The starting design was an 87-residue helical minibinder set against a hemoglobin-like flavoprotein from Rhodobacterales, possibly a single domain of that protein.

Target: MTPKQVELVETSFKAFVPVAYQTTEDFYESLFRVSPHLRGLFPKDMQGLRKKLVETLTYVVNGLRYPDALLPVVRDLGRRHKGFRVEPGYYALVSAALIESMERAMGTAFGPEVKQAWKACITFLATEMITAGEAA

Starting binder: GKSDEELMDEIWSIEDPDEKLKKLAEFQARKMKKDFGSEADDFIKRLDKVAEDLIKSGLVSDEIIENFYIIFLYYYFLYYFDKVMKQ

Co-folded model of the target and the binder:
């Protein structure tokens, strides 16, 4: 990720947080729509899962400016999951649903450059996980 | 014992979709229980039930297996970061 992309992710996320809990319903509905037979994997009460998602995103986004704290955590996750065959494409469903929900929530504030920065963020983190797992 | 990587290679090599999903669900449930203990029990129950229902109903396809795995990765991410933030 470039410093500009880190800035775009951070700035857009700050604008997103006030509406994040309201818009995460769209995220989960996108997952359910593509994979309706897997709806049973999700609890009936989605509030806890939405909270975990927002908190996880907050932790990751805040960490992009402080990689000394974030990268060891991401690399530890990668070492724990060496055998998961985690490829960037495996996150495509979740990433698409998340990016689409943010795009709907933010409208013109979520332009092509911001969208590309979020895609780069997810790819960067996935690459760090895979690299750490391979080195282990 | 076999590494997680070796187990996953074996699972993805299974030709029968029902057997592949069954083995994948077993691996995922074991991994969640090992790494997160009782906090994962509710998710593991739902994981096992969904896999069982799909096999019983004859609905297992390559697309469902792929999405079943991706949703598991999503859950693992959320549980892992939740655990990190509690420390």

All structures and binding effects described here were predicted by computer, not measured.

The binder's fourth helix made most of the contacts, laying aromatic and aliphatic side chains along a largely hydrophobic target surface that included F42, L77, F84 and Y90. Its first two helices met the target around G83, F84 and R85, and its third lay over L41. Each candidate carried swaps in the binder and was compared with the parent, the best design up to that point.

## Candidate 1

V50F/I64S/Y80W changed two helices. V50 had rested on the target's G40 and L41, while I64 only grazed H37 and L38. Y80 had lain against the target's V73, L77 and R80, hydrogen bonding to D76 and the V73 backbone.

The modelled interface deteriorated sharply, leaving no reliable pose. Tryptophan lacks tyrosine's hydroxyl and both new rings need extra room, so lost bonds or crowding could have been responsible.

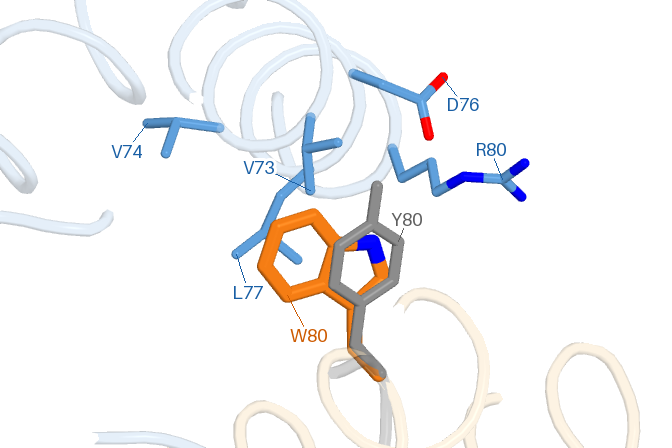
Y80W overlaid on the parent's pose near target V73, D76, L77 and R80, with the old side chain gray, the new one orange and target residues blue. Only one of the repeated predictions is pictured each time, with dashes for its possible hydrogen bonds; some don't hold up in repeat predictions, and the text doesn't count them.

## Candidate 2

In L73M/Y75K, the leucine had touched the target's F84, V86 and Y90. The tyrosine had covered target F42 and L49 and hydrogen bonded to the L41 backbone.

The result was a large deterioration of the modelled interface. M73 met target H81 and F84, K75 kept only F42, and binder R46 lost its bond to the L41 backbone. A charged amine probably suited that greasy patch poorly, though the methionine may have contributed.

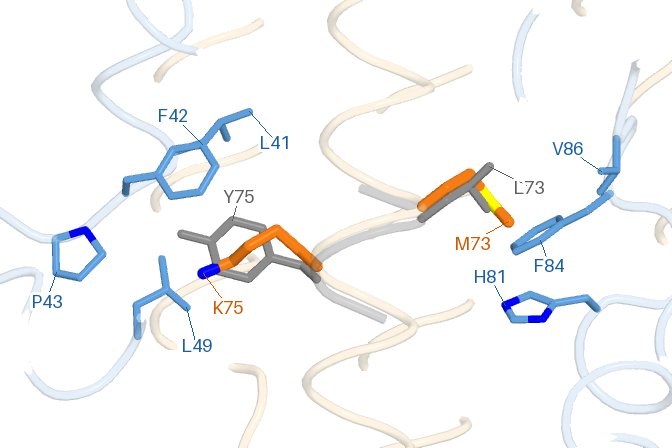
L73M/Y75K with target L41, F42, L49, H81, F84 and V86.

## Candidate 3

F72M/Y80F replaced a ring lying on the target's F84 and removed the hydroxyl from the tyrosine bonded to target V73 and D76.

No dependable pose emerged, and the modelled interface deteriorated severely. Two different replacements of Y80 had now accompanied large setbacks, suggesting that its hydroxyl mattered, although neither was tested alone.

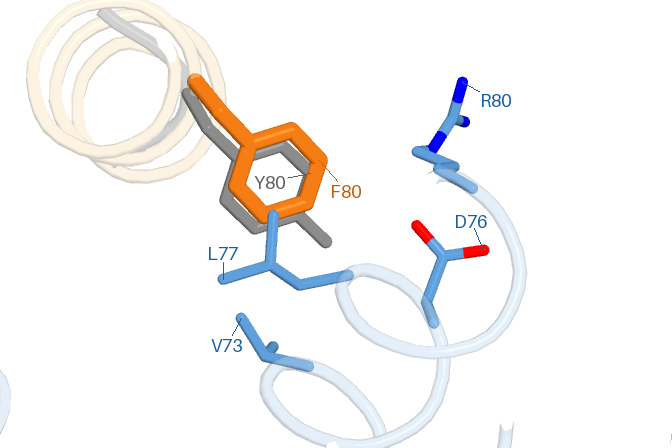
Y80F overlaid on the parent's pose, with target V73, D76, L77 and R80.

## Candidate 4

F27H/L47H put histidines where binder F27 had touched the target's F84 and binder L47 the target's L41.

The modelled interface deteriorated greatly, despite a few new contacts elsewhere. H47 still reached L41, but H27 hardly met F84. The more polar rings probably covered these hydrophobic residues less well, and may also have loosened the binder's own packing.

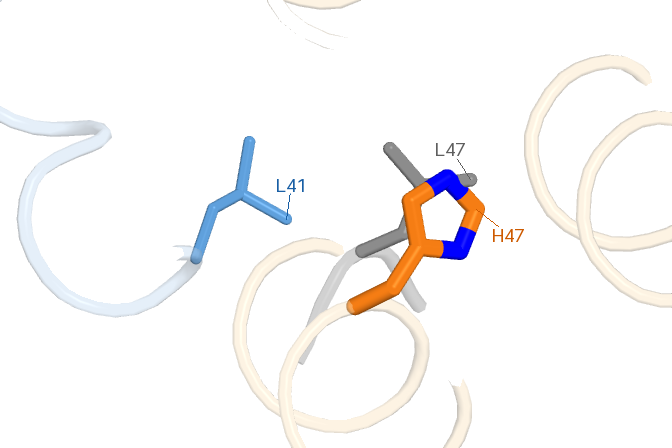
L47H beside target L41.

## Candidate 5

W12F/Y75S shrank two aromatic residues. W12 had leaned on the target's R85, and Y75 had spanned target L41, F42 and L49.

A steep deterioration followed, with the modelled interface too uncertain to assign contacts. Serine is short and polar and would probably have left F42 uncovered, but the smaller ring at position 12 could also have counted.

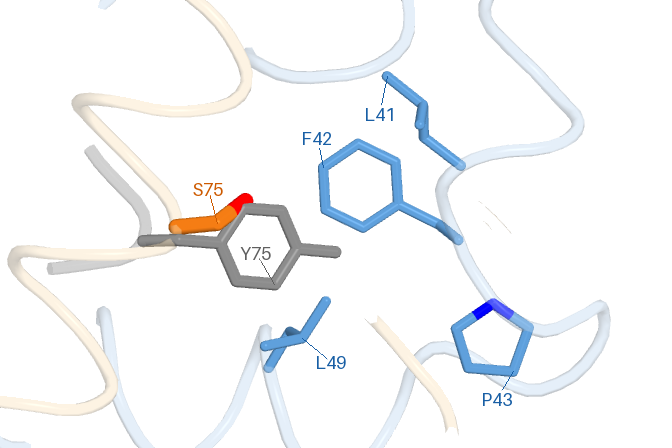
Y75S with target L41, F42, P43 and L49.

## Candidate 6

Y75N/Y76F altered neighbouring tyrosines, the first on the target's F42 patch and the second against its L77, H81 and F84.

Here the modelled interface deteriorated heavily and the binder could not be placed with confidence. Asparagine joined lysine and serine as a polar replacement for Y75 in a poorly performing candidate, hinting at a need for hydrophobic cover. The part played by F76 remained unknown.

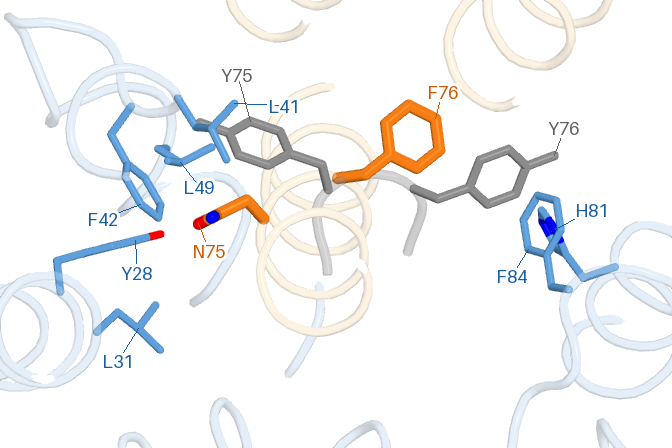
Y75N/Y76F overlaid on the parent's pose, with target L41, F42, L49, H81 and F84.

## Candidate 7

L47E/F77L changed the leucine on the target's L41 and the phenylalanine that reached target L77, Y91 and M129.

The modelled interface deteriorated drastically, without a trustworthy pose. Glutamate would have brought charge against hydrophobic L41, a plausible cost, but there were no contacts from which to judge the leucine at position 77.

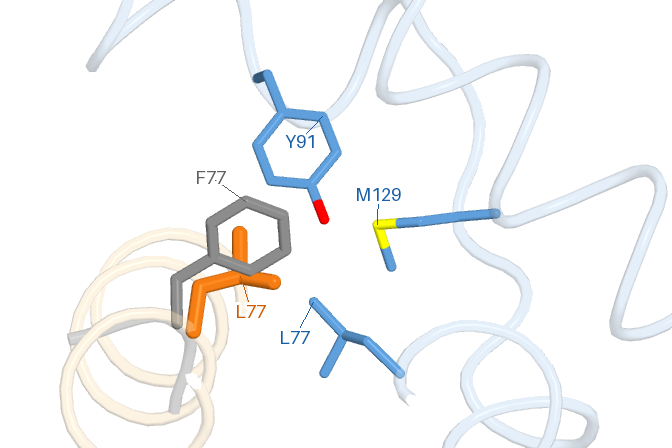
F77L overlaid on the parent's pose, with target L77, Y91 and M129.

## Candidate 8

K31V/Y74F removed two polar groups. K31 had touched the target's F84 and hydrogen bonded to its R80 backbone. Y74 had sat among target F27, Y28 and V94, bonding to Y28.

The modelled interface improved, and this candidate became the parent. V31 stayed on F84, while F74 kept target F27 and Y28 and reached L53. Binder D35 gained a salt bridge to target R80, and Y69 a bond to the target's V86 backbone. The pocket may have preferred a ring without a hydroxyl, or removing the lysine may have freed D35 to pair with R80.

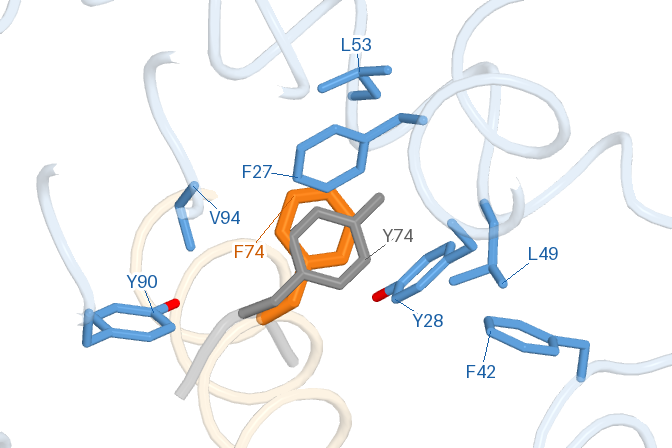
Y74F among target F27, Y28, L53, Y90 and V94.

## Candidate 9

Y76W/M85F introduced bulkier rings. In the new parent, Y76 lay on the target's L77, R80 and F84 and hydrogen bonded to R80, while M85 touched target E55 and Y59.

The modelled interface deteriorated. W76 added target H81 and F85 added T56, but the bond to R80 disappeared, as did binder Y80's bond to the target's V73 backbone. The added bulk apparently disturbed these polar contacts.

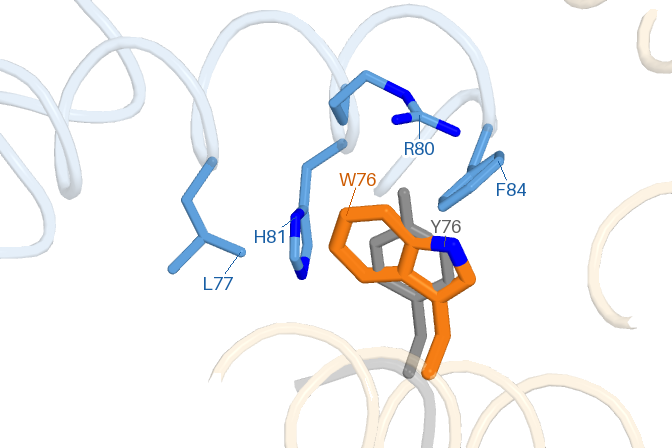
Y76W with target L77, R80, H81 and F84.

## Candidate 10

F81S/V84A trimmed the end of the fourth helix. F81 had nestled among the target's T56, Y59, V60, V73 and L77, with V84 alongside on Y59 and V73.

With these swaps the modelled interface deteriorated. S81 reached only target T56 and A84 only V73, so a hydrophobic hollow was probably left underfilled.

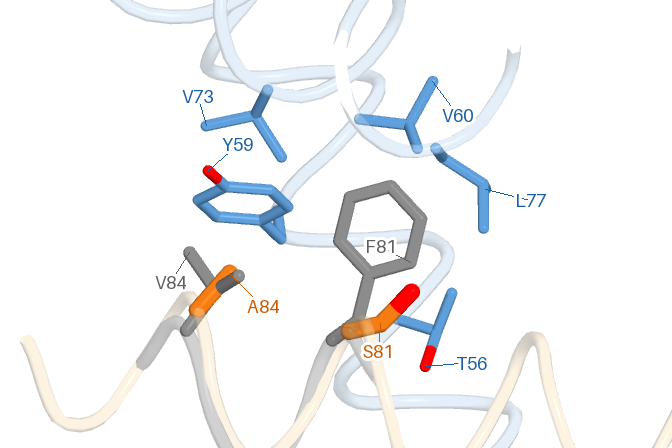
F81S/V84A facing target T56, Y59, V60, V73 and L77.

## Candidate 11

V31L/R46H lengthened the residue on the target's F84 and replaced an arginine that stretched over target L41, F42 and P43, bonding to the F42 backbone.

The net effect was a deterioration of the modelled interface. L31 still met F84, but binder F27 no longer did. H46 bonded to the target's L41 backbone and packed only against P43, while binder V50 came away from G40 and L41. Either swap may have displaced a useful neighbour.

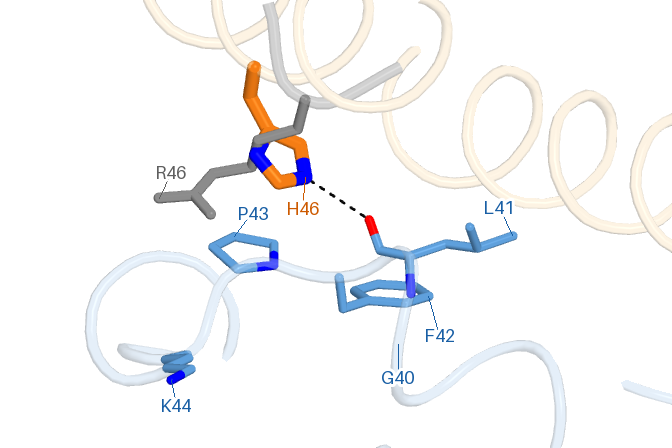
R46H alongside target G40, L41, F42 and P43.

## Candidate 12

Y75I/F77D replaced two central aromatics. Y75 still contacted the target's L41, F42 and L49, and F77 now lay on target T56 and L77.

This pair improved the modelled interface and was carried forward. I75 touched only target F42, while D77 remained against L77 and hydrogen bonded to H81. Hydrophobic cover of F42 therefore seemed sufficient without the tyrosine's hydrogen bond. Burying a carboxylate is usually costly, but the histidine may have compensated by offering a polar partner.

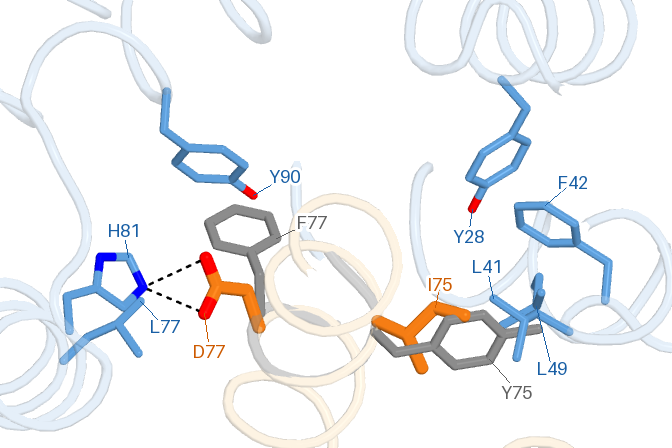
Y75I/F77D with target L41, F42, L49, L77, H81 and Y90.

## Candidate 13

Y69H/F72W/L73V reworked one turn of the fourth helix. Y69 had hydrogen bonded to the target backbone at F84, R85 and V86. F72 had touched target F84, and L73 had touched F84, V86 and Y90.

Again the modelled interface improved, giving a new parent. H69 retained the F84 backbone bond, W72 lay on F84, and V73 met target H81, V86 and Y90. Binder W12 also regained contact with target R85. A broader ring beside a smaller aliphatic residue may have fitted around F84 better, though no swap could be credited individually.

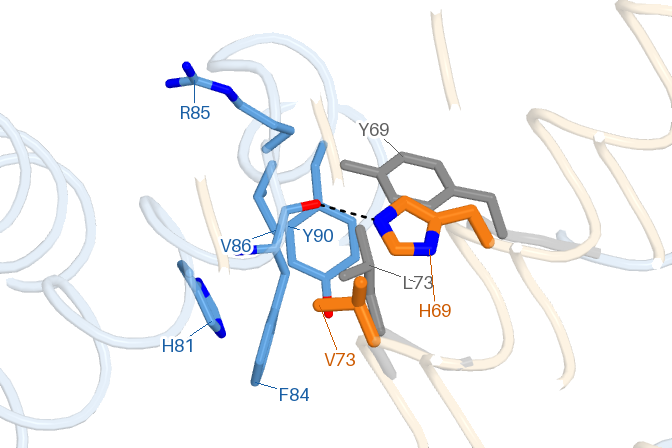
Y69H/L73V with target H81, F84, R85, V86 and Y90.

## Candidate 14

D9E/F74M lengthened an acid salt-bridged to the target's R85 and replaced the ring sitting among target F27, Y28, Y90 and V94.

The modelled interface was essentially unchanged, so the parent stayed. E9 had no stable partner, and binder E5 also lost its bridge to R85. M74 touched target F27, L31, Y90 and V94. The pocket seemed to accept a flexible hydrophobic chain and the bridges seemed dispensable, unless opposing effects cancelled.

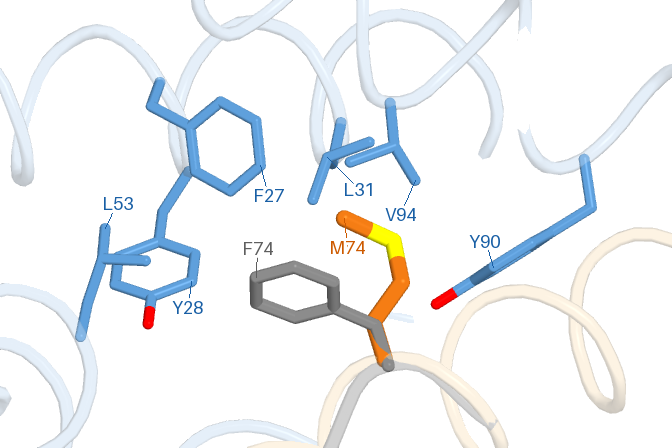
F74M among target F27, Y28, L31, Y90 and V94.

## Candidate 15

I71T/F74Y/Y76K made three positions more polar. I71 had contacted the target's F32, L38, L41 and F42, F74 had occupied the pocket by target Y28, and Y76 had lain on L77, R80 and F84.

The modelled interface deteriorated badly, yielding no credible pose. Tyrosine 74 had been compatible with the starting pose, so the likelier causes were threonine in a hydrophobic cluster and lysine beside the target's positively charged R80.

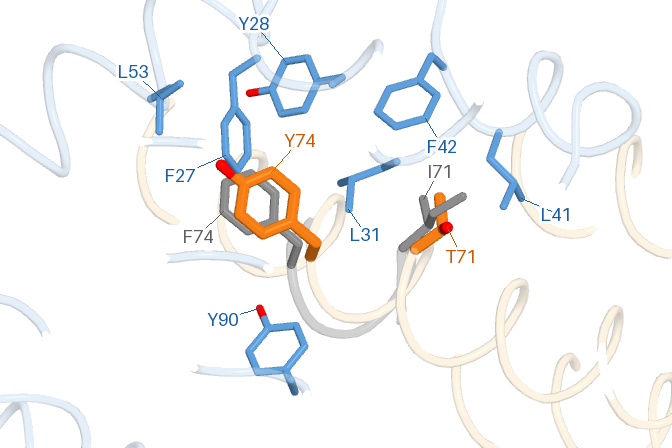
I71T/F74Y overlaid on the parent's pose, with target F27, Y28, L41, F42 and Y90.

## Candidate 16

D77F/L78G/D82E changed the aspartate now bonded to the target's H81 and Y90, the leucine on target Y28, K52 and L53, and the acid paired with K52.

A major deterioration of the modelled interface resulted. F77 met target T56 and L77 without the hydrogen bonds, G78 scarcely reached K52, and E82 preserved the salt bridge. Besides the lost bonds, glycine probably left a cavity and destabilized the helix.

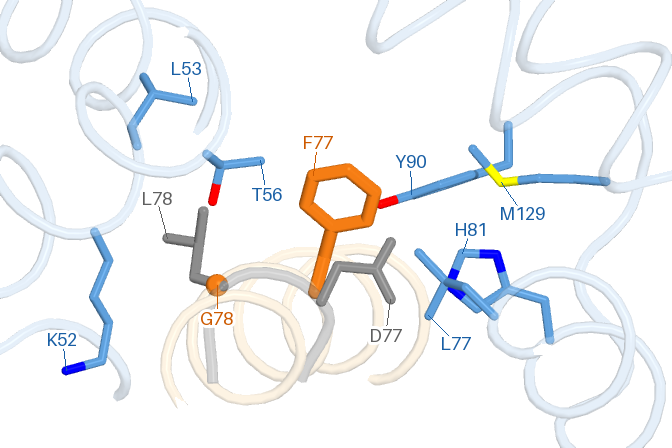
D77F/L78G with target K52, L53, T56, L77, H81 and Y90.

## Candidate 17

D4Q/F27Y neutralized an acid touching the target's G83 and added a hydroxyl to the binder ring on target F84.

The modelled interface held about level, and the parent was retained. Q4 and Y27 made the same contacts as their predecessors, suggesting some latitude at this edge.

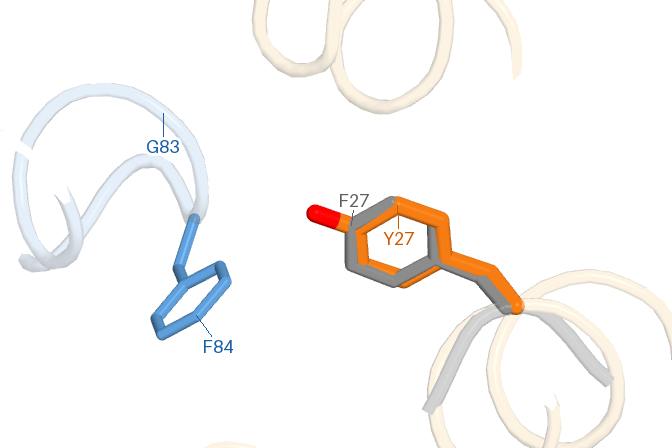
F27Y beside target G83 and F84.

## What the target asked of a binder

The best design was candidate 13, carrying K31V/Y69H/F72W/L73V/Y74F/Y75I/F77D. Its modelled interface was confidently placed and greatly improved over the start.

Final binder: GKSDEELMDEIWSIEDPDEKLKKLAEFQARVMKKDFGSEADDFIKRLDKVAEDLIKSGLVSDEIIENFHIIWVFIYDLYYFDKVMKQ

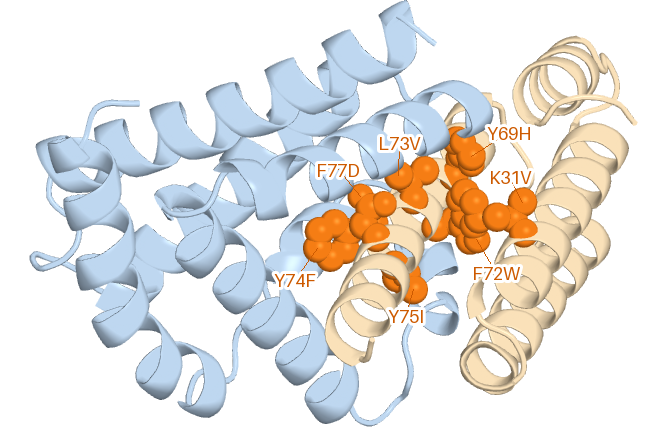
The final complex, with the target pale blue, the binder pale orange and side chains that differ from the start as orange spheres.

Since swaps always came in groups, the preferences at single positions remained inferences. The predictions favored a hydrophobic face on the binder's fourth helix: I71 and I75 over target F42, phenylalanine or methionine at 74 in the pocket by target F27, L78 on target L53, and F81 with V84 against target Y59 and V73. Around the target's F84, they favored aromatics at binder positions 27 and 72, with compact valines at 31 and 73 nearby.

Polar groups were favored where they had partners: binder D77 with target H81 and Y90, Y76 and D35 with target R80, Y80 with target D76 and the V73 backbone, and R46 and H69 with the target backbone.

The predictions argued against polar or charged replacements at binder positions 47, 71 and 75, shrinking 78 or 81, and replacing the tyrosines at 76 and 80. They were more forgiving at positions 4 and 9, on the rim of the interface.